# Nanobody variants against a protease inhibitor I42 family protein

The target is a protease inhibitor I42 family protein from Hyphomicrobiales, possibly a single domain of it.

Target sequence: MRALSACLLLAAAMLTAAGAKADAADQTLQLTVGQEAAIELEENPSTGYQWTIDARAGVNASILRITDRGFSRNADGKRLLGAPGIHRWSIAATSAGSASVTFVYRRSWEATPVRRHQVTVQAVAR

Starting nanobody, numbered sequentially along the chain: DVQLVESGGGLVQPGGSLRLSCAASESNFSLFSMAWYRQGPGEQRELVAVINLFGSLNYADSVKGRFTISRDNAKNMVYLLMSNLRPEDTAVYYCNRRVGGPWGQGTQVTVSS

Predicted structure:
Amino acid sequence: MRALSACLLLAAAMLTAAGAKADAADQTLQLTVGQEAAIELEENPSTGYQWTIDARAGVNASILRITDRGFSRNADGKRLLGAPGIHRWSIAATSAGSASVTFVYRRSWEATPVRRHQVTVQAVAR
Amino acid sequence: DVQLVESGGGLVQPGGSLRLSCAASESNFSLFSMAWYRQGPGEQRELVAVINLFGSLNYADSVKGRFTISRDNAKNMVYLLMSNLRPEDTAVYYCNRRVGGPWGQGTQVTVSS
């Protein structure tokens, strides 16, 4: 249908108004070059779902350094079998500019992710 | 650093209803499954209800059919509608991310004739 063409012209609307749930989930980070920030996403590996980076979402991430810090369950409250935990990454910019990375939540044997999370970095020189 | 503020507790007779609210301060609220917990006198905090990232709901057997969890991601709110309350539901009720984090002060629910 032509909703895609209208959404294409208002692609910012998906990232702004039309993607309200995604906008609430999306992050914008203001960093100086070399400053690290943490990205924390809930993951439940017992369901088969995991977060991965969608390389095709085209962030031109040459100015970003992203390090996968792994998954852990924080037992701050209760420790339960099958409980979700947090998958963490570190992200930093290696030069000034704007870039983004998109994470997708899917099972490795399924093509369509059930959730997306975009992180935009706006980096300034030291 | 999420802050959680529970409200809506009170004194109610058996068979009554209450609606609890939980306000979260973080704008990334929708990234996390949310849950209600409760702690009765001298008891450990226990899981009561869960609403996961996709809206799926799970309940402790003791409250199934009587309690309903819901959320409003636009307002960073989580709710617990409690119906047909019983004296054993008396507890301080807390909300938190299913993955954990800092706890709020909770809201006292007392079911007594």
């Amino acid at each position: 249908m032509r909703a895609l063409s209208a959404c294409l012209l208002l692609a910012a609307a998906m990232l702004t108004a039309a993607g309200a749930k995604a906008d609430a989930a999306d992050q914008t980070l203001q960093l100086t070059v070399g400053q690290e920030a943490a990205i924390e996403l809930e993951e439940n590996p017992s369901t088969g779902y995991q977060w991965t980076i969608d390389a095709r979402a085209g962030v031109n991430a040459s100015i970003l350094r992203i390090t996968d810090r792994g998954f852990s369950r924080n037992a701050d409250g209760k420790r339960l079998l099958g409980a979700p935990g947090i998958h963490r990454w570190s992200i930093a910019a290696t030069s000034a500019g704007s870039a983004s990375v998109t994470f997708v939540y899917r099972r490795s044997w399924e093509a369509t992710p059930v959730r997306r999370h975009q992180v935009t970095v706006q980096a300034v020189a030291r | 650093d999420v802050q959680l503020v529970e409200s809506g507790g009170g004194l109610v007779q058996p068979g009554g209803s209450l609606r609890l609210s939980c306000a979260a301060s973080e704008s990334n609220f929708s990234l996390f499954s949310m849950a209600w917990y409760r702690q009765g006198p001298g008891e450990q905090r226990e899981l009561v209800a869960v609403i996961n990232l996709f809206g799926s709901l799970n309940y402790a057997d003791s409250v199934k059919g009587r309690f309903t969890i819901s959320r409003d991601n636009a307002k960073n709110m989580v709710y617990l509608l409690m119906s047909n309350l019983r004296p054993e539901d008396t507890a301080v009720y807390y909300c938190n991310r299913r993955v954990g984090g800092p706890w709020g002060q909770g809201t006292q629910v007392t079911v007594s004739s």

Nothing here is measured: every structure and every effect on binding is a model's prediction.

## 1. Phe54 to Asp and Arg98 to Leu

Binder Phe54, in CDR2, packs against target Tyr105 and Val114, and binder Arg98, in CDR3, against target Pro84. The variant with Asp54 and Leu98 is predicted to bind worse than the starting design, which remains the current lead. It yields no reliable pose. A carboxylate probably suits that nonpolar patch poorly, but either swap could be responsible.

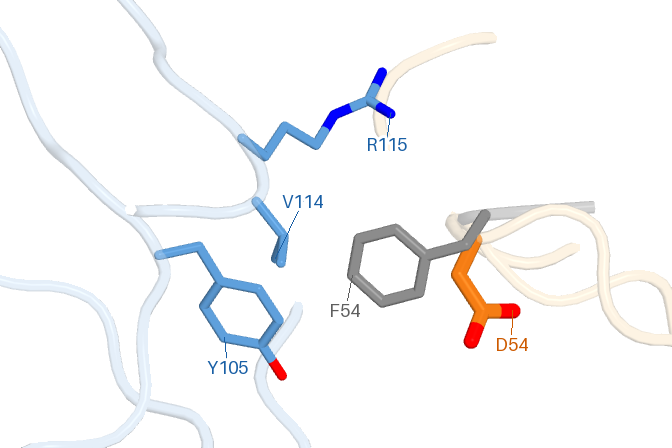
Phe54 to Asp near target Tyr105, Val114 and Arg115, overlaid on the earlier pose, with the old side chain gray, the new one orange and target residues blue. Throughout, dashed lines are the polar contacts of just the one model drawn; only those that persist from model to model count as bonds in the text.

## 2. Val99 to Leu and Pro102 to Met

In CDR3, Val99 rests on target Glu42, Pro84, Gly85 and Ile86, while Pro102 makes no lasting contact. The computed verdict on Leu99 with Met102 is strongly detrimental. The model cannot place this binder with confidence. Leucine may be too long for the site, or losing proline may loosen the loop.

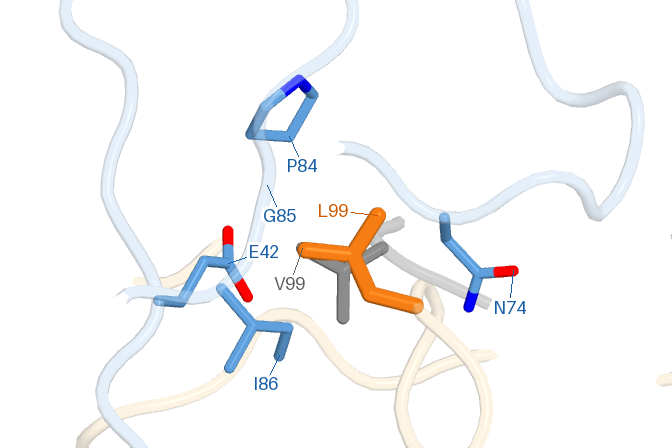
Val99 to Leu, with target Glu42, Asn74, Pro84, Gly85 and Ile86.

## 3. Phe54 to Ile

This swap replaces the ring lying against target Tyr105 and Val114 with a branched aliphatic group. On this prediction, it would make binding stronger, and the variant becomes the current lead. Ile54 keeps both contacts, and neighboring binder Leu53 now also reaches Tyr105. The smaller side chain may let CDR2 settle closer while keeping the patch covered.

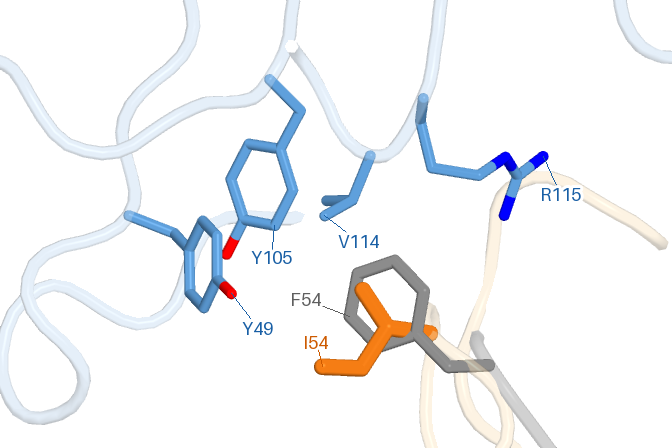
Phe54 to Ile, with target Tyr49, Tyr105, Val114 and Arg115.

## 4. Ser30 to Lys

Ser30, in CDR1, forms a backbone hydrogen bond with target Arg115. In the model, the Lys30 variant looks like a step backward. The bond survives, while binder Leu53 trades its packing on target Glu42 for Arg115. A positive charge beside the arginine may be unfavorable, though the contacts do not establish this.

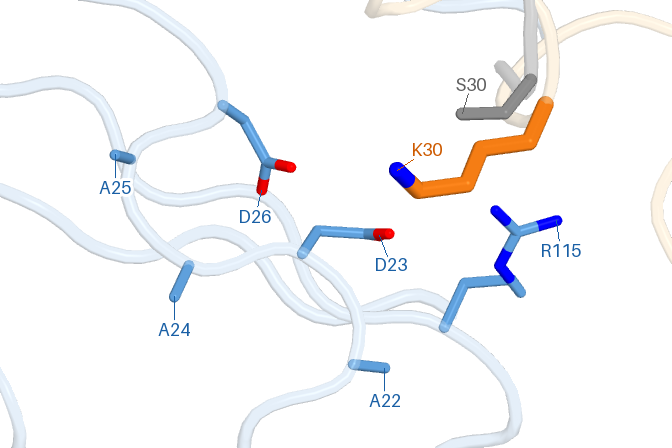
Ser30 to Lys, with target Ala22 through Asp26 and Arg115.

## 5. Leu31 to Asn

Leu31, in CDR1, packs against target His117 in the current lead. The Asn31 variant is expected to bind far worse. No dependable pose emerges. Asparagine is shorter and polar, so it probably cannot replace the nonpolar surface that leucine presents to the histidine ring.

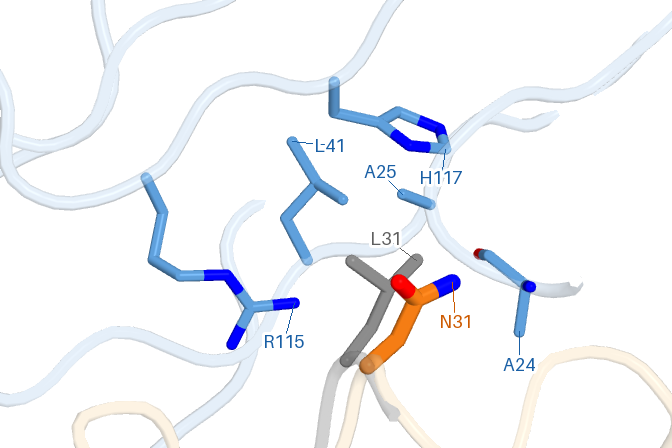
Leu31 to Asn, overlaid on the earlier pose, with target Leu41, Arg115 and His117.

## 6. Ser33 to Asp

Ser33, in CDR1, is hydrogen-bonded to target Glu42, both through the backbone and by a further bond. The predicted effect of Asp33 is severely detrimental. The complex has no well-defined arrangement. The swap removes a hydroxyl donor and likely sets one carboxylate against another.

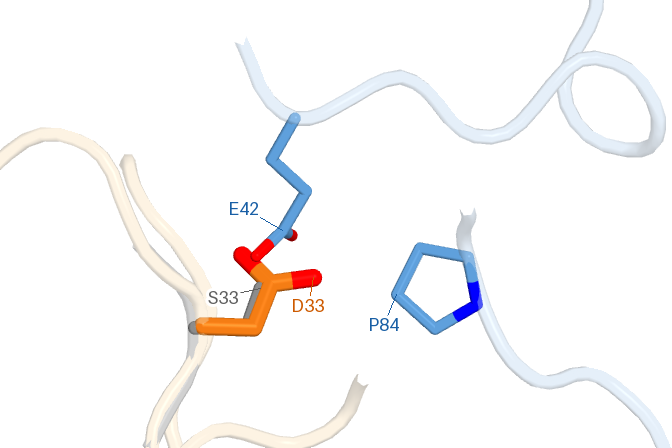
Ser33 to Asp, overlaid on the earlier pose, with target Glu42 and Pro84.

## 7. Leu31 to Tyr

Here the leucine touching target His117 gives way to a large ring bearing a hydroxyl. On this prediction, Tyr31 would make binding much weaker. The model again finds no convincing pose. Together with the asparagine result, this suggests a site that disfavors polar groups and may have limited room.

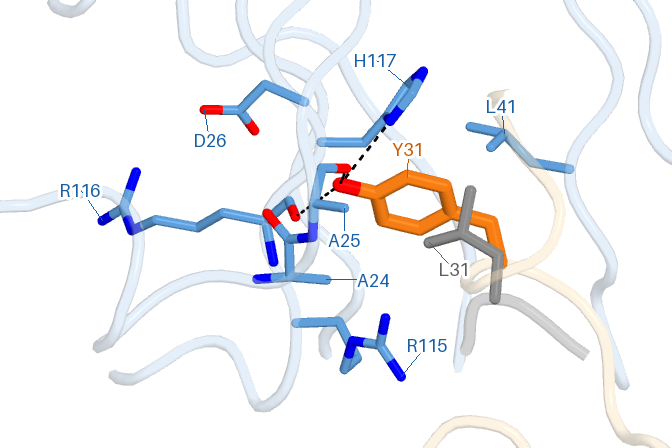
Leu31 to Tyr, with target Leu41, Arg115, Arg116 and His117.

## 8. Asn28 to Pro and Ser33 to Ile

Asn28, in CDR1, has no stable contact, whereas Ser33 hydrogen-bonds to target Glu42. The variant with Pro28 and Ile33 looks like a large setback for predicted binding. The binder adopts a different pose, in which Ile33 forms a backbone hydrogen bond to target Glu40 and packs on Glu40, Leu41, Glu42 and Ile86. Pro28 stays out of contact. Losing the serine's bonds plausibly dislodges the binder, although proline could also reshape CDR1.

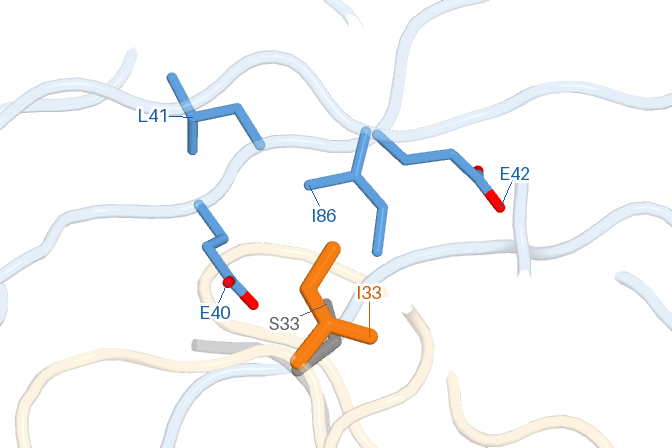
Ser33 to Ile, with the old binder overlaid on the new pose, near target Glu40, Leu41, Glu42 and Ile86.

## 9. Phe29 to Tyr and Phe32 to Leu

Of these CDR1 residues, Phe32 packs on target Glu42 and Phe29 makes no consistent contact. The variant with Tyr29 and Leu32 is predicted to bind much worse. Leu32 only grazes Glu42, and Tyr29 does not engage the target. The loss of a broad ring at position 32 may explain this, but Tyr29 could also disturb the loop from within.

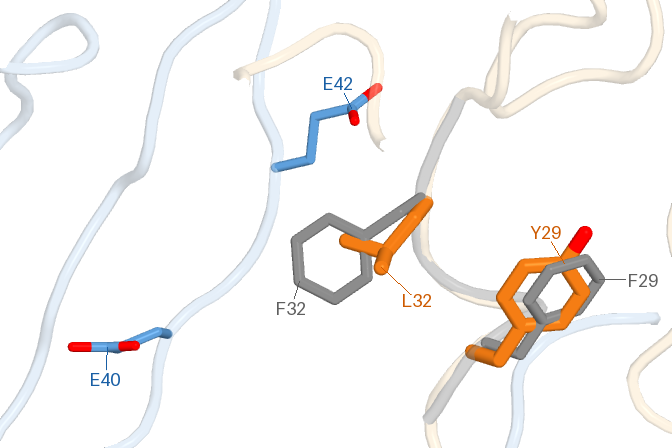
Phe32 to Leu and Phe29 to Tyr, with target Glu40 and Glu42.

## 10. Phe29 to Ile and Phe32 to Arg

The same pair changes again: Phe29, clear of the target, and Phe32, against target Glu42. The computed verdict on Ile29 with Arg32 is detrimental. Arg32 merely brushes target Glu40, Leu41, Glu42 and Ile86, Ile29 makes no steady contact, and binder Leu53 loses its packing on Glu42. A charge complementary to the glutamates does not appear to replace the ring, though Ile29 may share the cost.

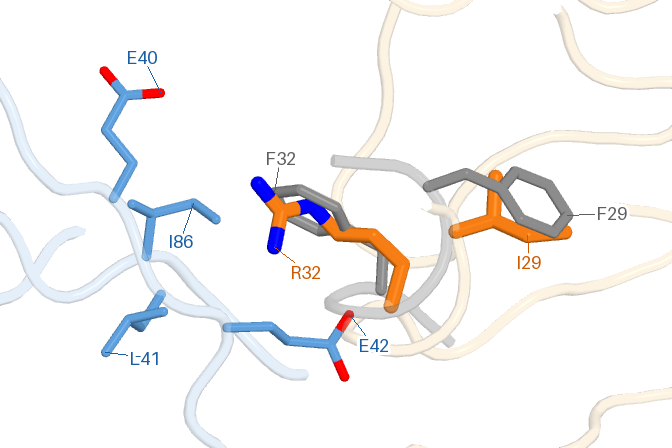
Phe32 to Arg and Phe29 to Ile, with target Glu40, Leu41, Glu42 and Ile86.

## 11. Leu53 to Phe

Leu53, in CDR2, packs on target Glu42 and Tyr105 and forms a backbone hydrogen bond with Arg115. On this prediction, Phe53 would strengthen binding, so the swap joins Ile54 in the current lead. Phe53 retains those interactions and adds packing on target Trp51 and Arg115. Its ring probably fills this partly aromatic site more completely than leucine does.

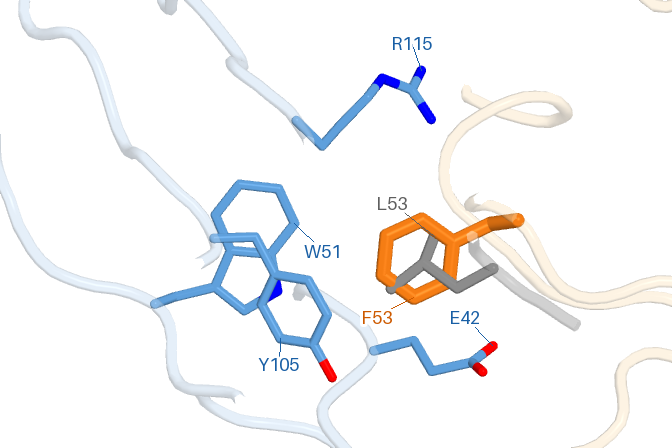
Leu53 to Phe, with target Glu42, Trp51, Tyr105 and Arg115.

## 12. Leu31 to Phe

In the current lead, Leu31 contacts target Leu41 and His117. The Phe31 variant looks like a step down in modelled binding. The ring keeps His117 and reaches target Ala25, Trp51 and Arg115, but loses Leu41. Wider contact need not mean a better fit, and this site seems to prefer leucine's size and shape even to another nonpolar residue.

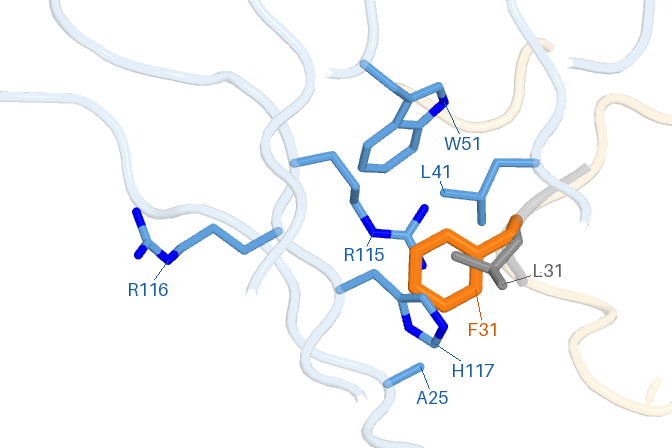
Leu31 to Phe, with target Ala25, Leu41, Trp51, Arg115 and His117.

## 13. Phe32 to Asn and Ser33 to Gln

Both binder residues engage target Glu42, Phe32 by packing and Ser33 by hydrogen bonding. The variant with Asn32 and Gln33 is expected to bind far more weakly. Its placement on the target is uncertain. Both amides can donate hydrogen bonds, but they probably reproduce neither the ring's surface nor serine's short reach. Their separate effects are unresolved.

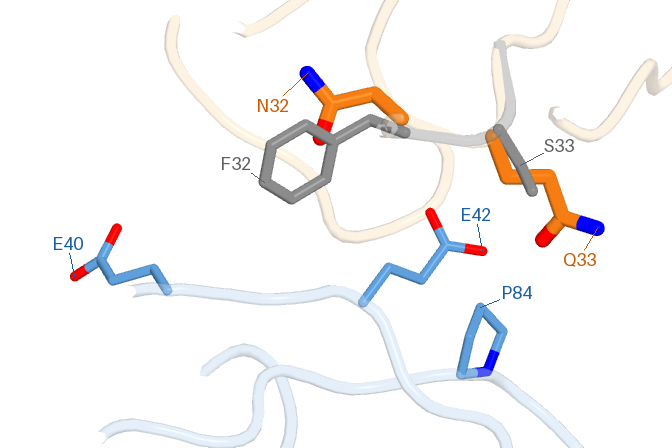
Ser33 to Gln and Phe32 to Asn, overlaid on the earlier pose, with target Glu40, Glu42 and Pro84.

## 14. Asn28 to Lys and Phe53 to Leu

Binder Asn28 lightly touches target Gln27, while Phe53 packs on target Glu42, Trp51, Tyr105 and Arg115. The predicted effect of Lys28 with Leu53 is unfavorable. Lys28 packs on Gln27, but Leu53 gives up the packing on Trp51 and Arg115, and binder Leu31 moves from target Leu41 to Ala25. Since this reverses the swap isolated in variant 11, the lost ring is the likelier cause.

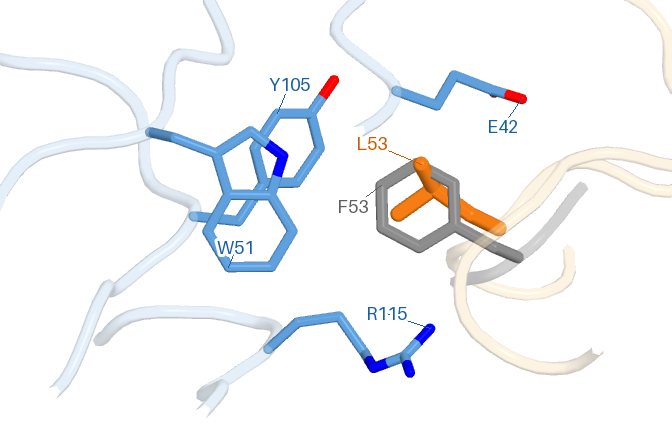
Phe53 to Leu, with target Glu42, Trp51, Tyr105 and Arg115.

## 15. Phe53 to Tyr

This swap adds a hydroxyl to the ring that sits among target Glu42, Trp51, Tyr105 and Arg115. On this prediction, Tyr53 would weaken binding greatly. No trustworthy pose is found. The site may be filled by phenylalanine already, leaving the hydroxyl without space or a bonding partner.

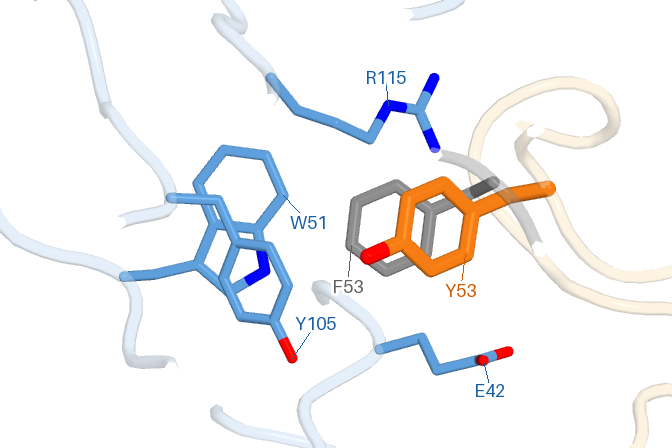
Phe53 to Tyr, with target Glu42, Trp51, Tyr105 and Arg115.

## 16. Val99 to Phe

Binder Val99 packs on target Glu42, Pro84, Gly85 and Ile86 and, in the current lead, forms a backbone hydrogen bond with Asn74. In the model, the Phe99 variant looks like a major step backward. It keeps only the contacts with Glu42 and Gly85. The ring is probably too bulky to sit where valine does, which agrees with the leucine result in variant 2.

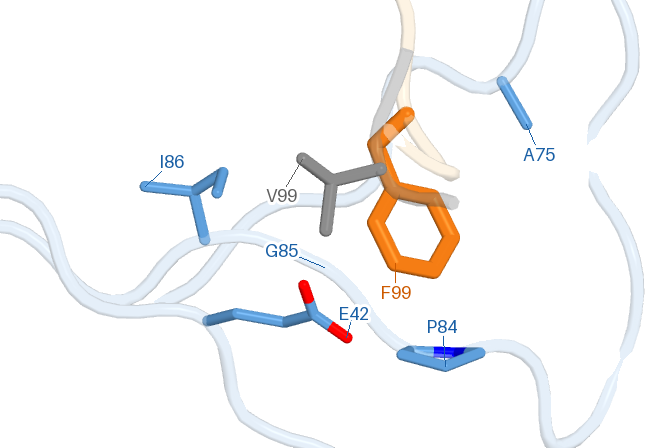
Val99 to Phe, with target Glu42, Ala75, Pro84, Gly85 and Ile86.

## 17. Phe32 to Trp and Asn52 to Thr

Binder Phe32 packs on target Glu42, which Asn52 in CDR2 touches only marginally. The variant with Trp32 and Thr52 is predicted to bind better, and both swaps enter the current lead. Trp32 spreads over target Glu40, Leu41, Glu42 and Ile86, while Thr52 has no persistent contact. The larger ring's coverage of these strand residues is a plausible reason, but neither swap is tested alone.

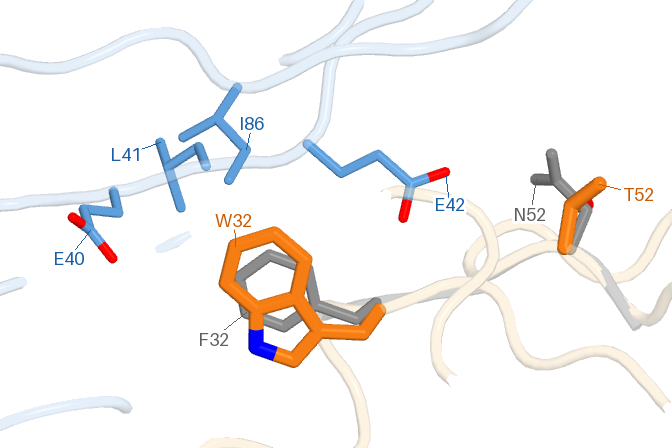
Phe32 to Trp and Asn52 to Thr, with target Glu40, Leu41, Glu42 and Ile86.

## 18. Ile54 to Glu

Binder Ile54 lies against target Tyr105 and Val114. The computed verdict on Glu54 is strongly detrimental. The glutamate scarcely reaches either residue, and an added contact between binder Leu31 and target Ala25 does not compensate. As Asp54 hinted, this patch appears to need nonpolar packing, despite the positive target Arg115 nearby.

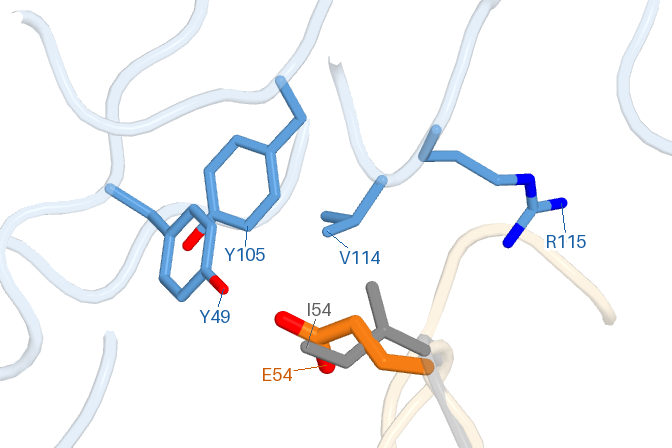
Ile54 to Glu, with target Tyr49, Tyr105, Val114 and Arg115.

## 19. Ile54 to Met and Arg98 to Asn

Binder Ile54 contacts target Tyr105 and Val114, and Arg98 contacts target Pro84. On this prediction, Met54 with Asn98 would make binding far weaker. The pose shifts: Met54 adds target Arg115 to its packing, Asn98 forms a backbone hydrogen bond with target Arg79, and binder Leu47 meets target Leu80. Meanwhile, binder Ser30 loses hydrogen bonding to Arg115, and Leu31 leaves target Leu41. The new contacts seem to come at the expense of CDR1, and either swap could drive the shift.

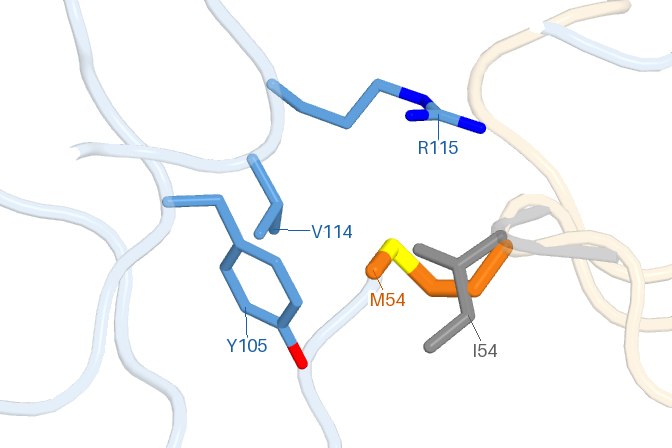
Ile54 to Met, with the old binder overlaid on the new pose, near target Tyr105, Val114 and Arg115.

## The best design

Variant 17 is the best overall, carrying Phe32 to Trp, Asn52 to Thr, Leu53 to Phe and Phe54 to Ile. It is predicted to bind far better than the starting design, with a confidently modelled interface.

Final sequence: DVQLVESGGGLVQPGGSLRLSCAASESNFSLWSMAWYRQGPGEQRELVAVITFIGSLNYADSVKGRFTISRDNAKNMVYLLMSNLRPEDTAVYYCNRRVGGPWGQGTQVTVSS

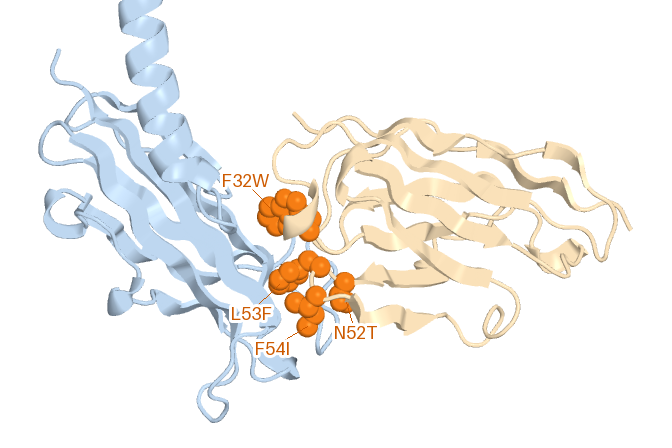
The final complex, with the target pale blue, the binder pale orange and side chains that differ from the start as orange spheres.

## What this target wants from a binder

In CDR1, the predictions favor serines at positions 30 and 33, hydrogen-bonded to target Arg115 and Glu42 respectively. Between them, they favor leucine at 31, against target Leu41 and His117, and a large aromatic at 32, spanning target Glu40 to Glu42 and Ile86. The support for Trp32 comes only in combination with Thr52.

In CDR2, they favor phenylalanine at 53, beside target Trp51 and Tyr105, and a compact, branched nonpolar residue at 54, over target Tyr105 and Val114. In CDR3, a small valine at 99 suits the surface from target Pro84 to Ile86. Arg98, against Pro84, is reasonable to keep, although it is never changed alone.

The predictions disfavor lysine at 30, polar or aromatic residues at 31, acidic residues at 33 and 54, a ring hydroxyl at 53 and extra bulk at 99. They also disfavor added contacts that displace CDR1 from its hydrogen bonds to the target.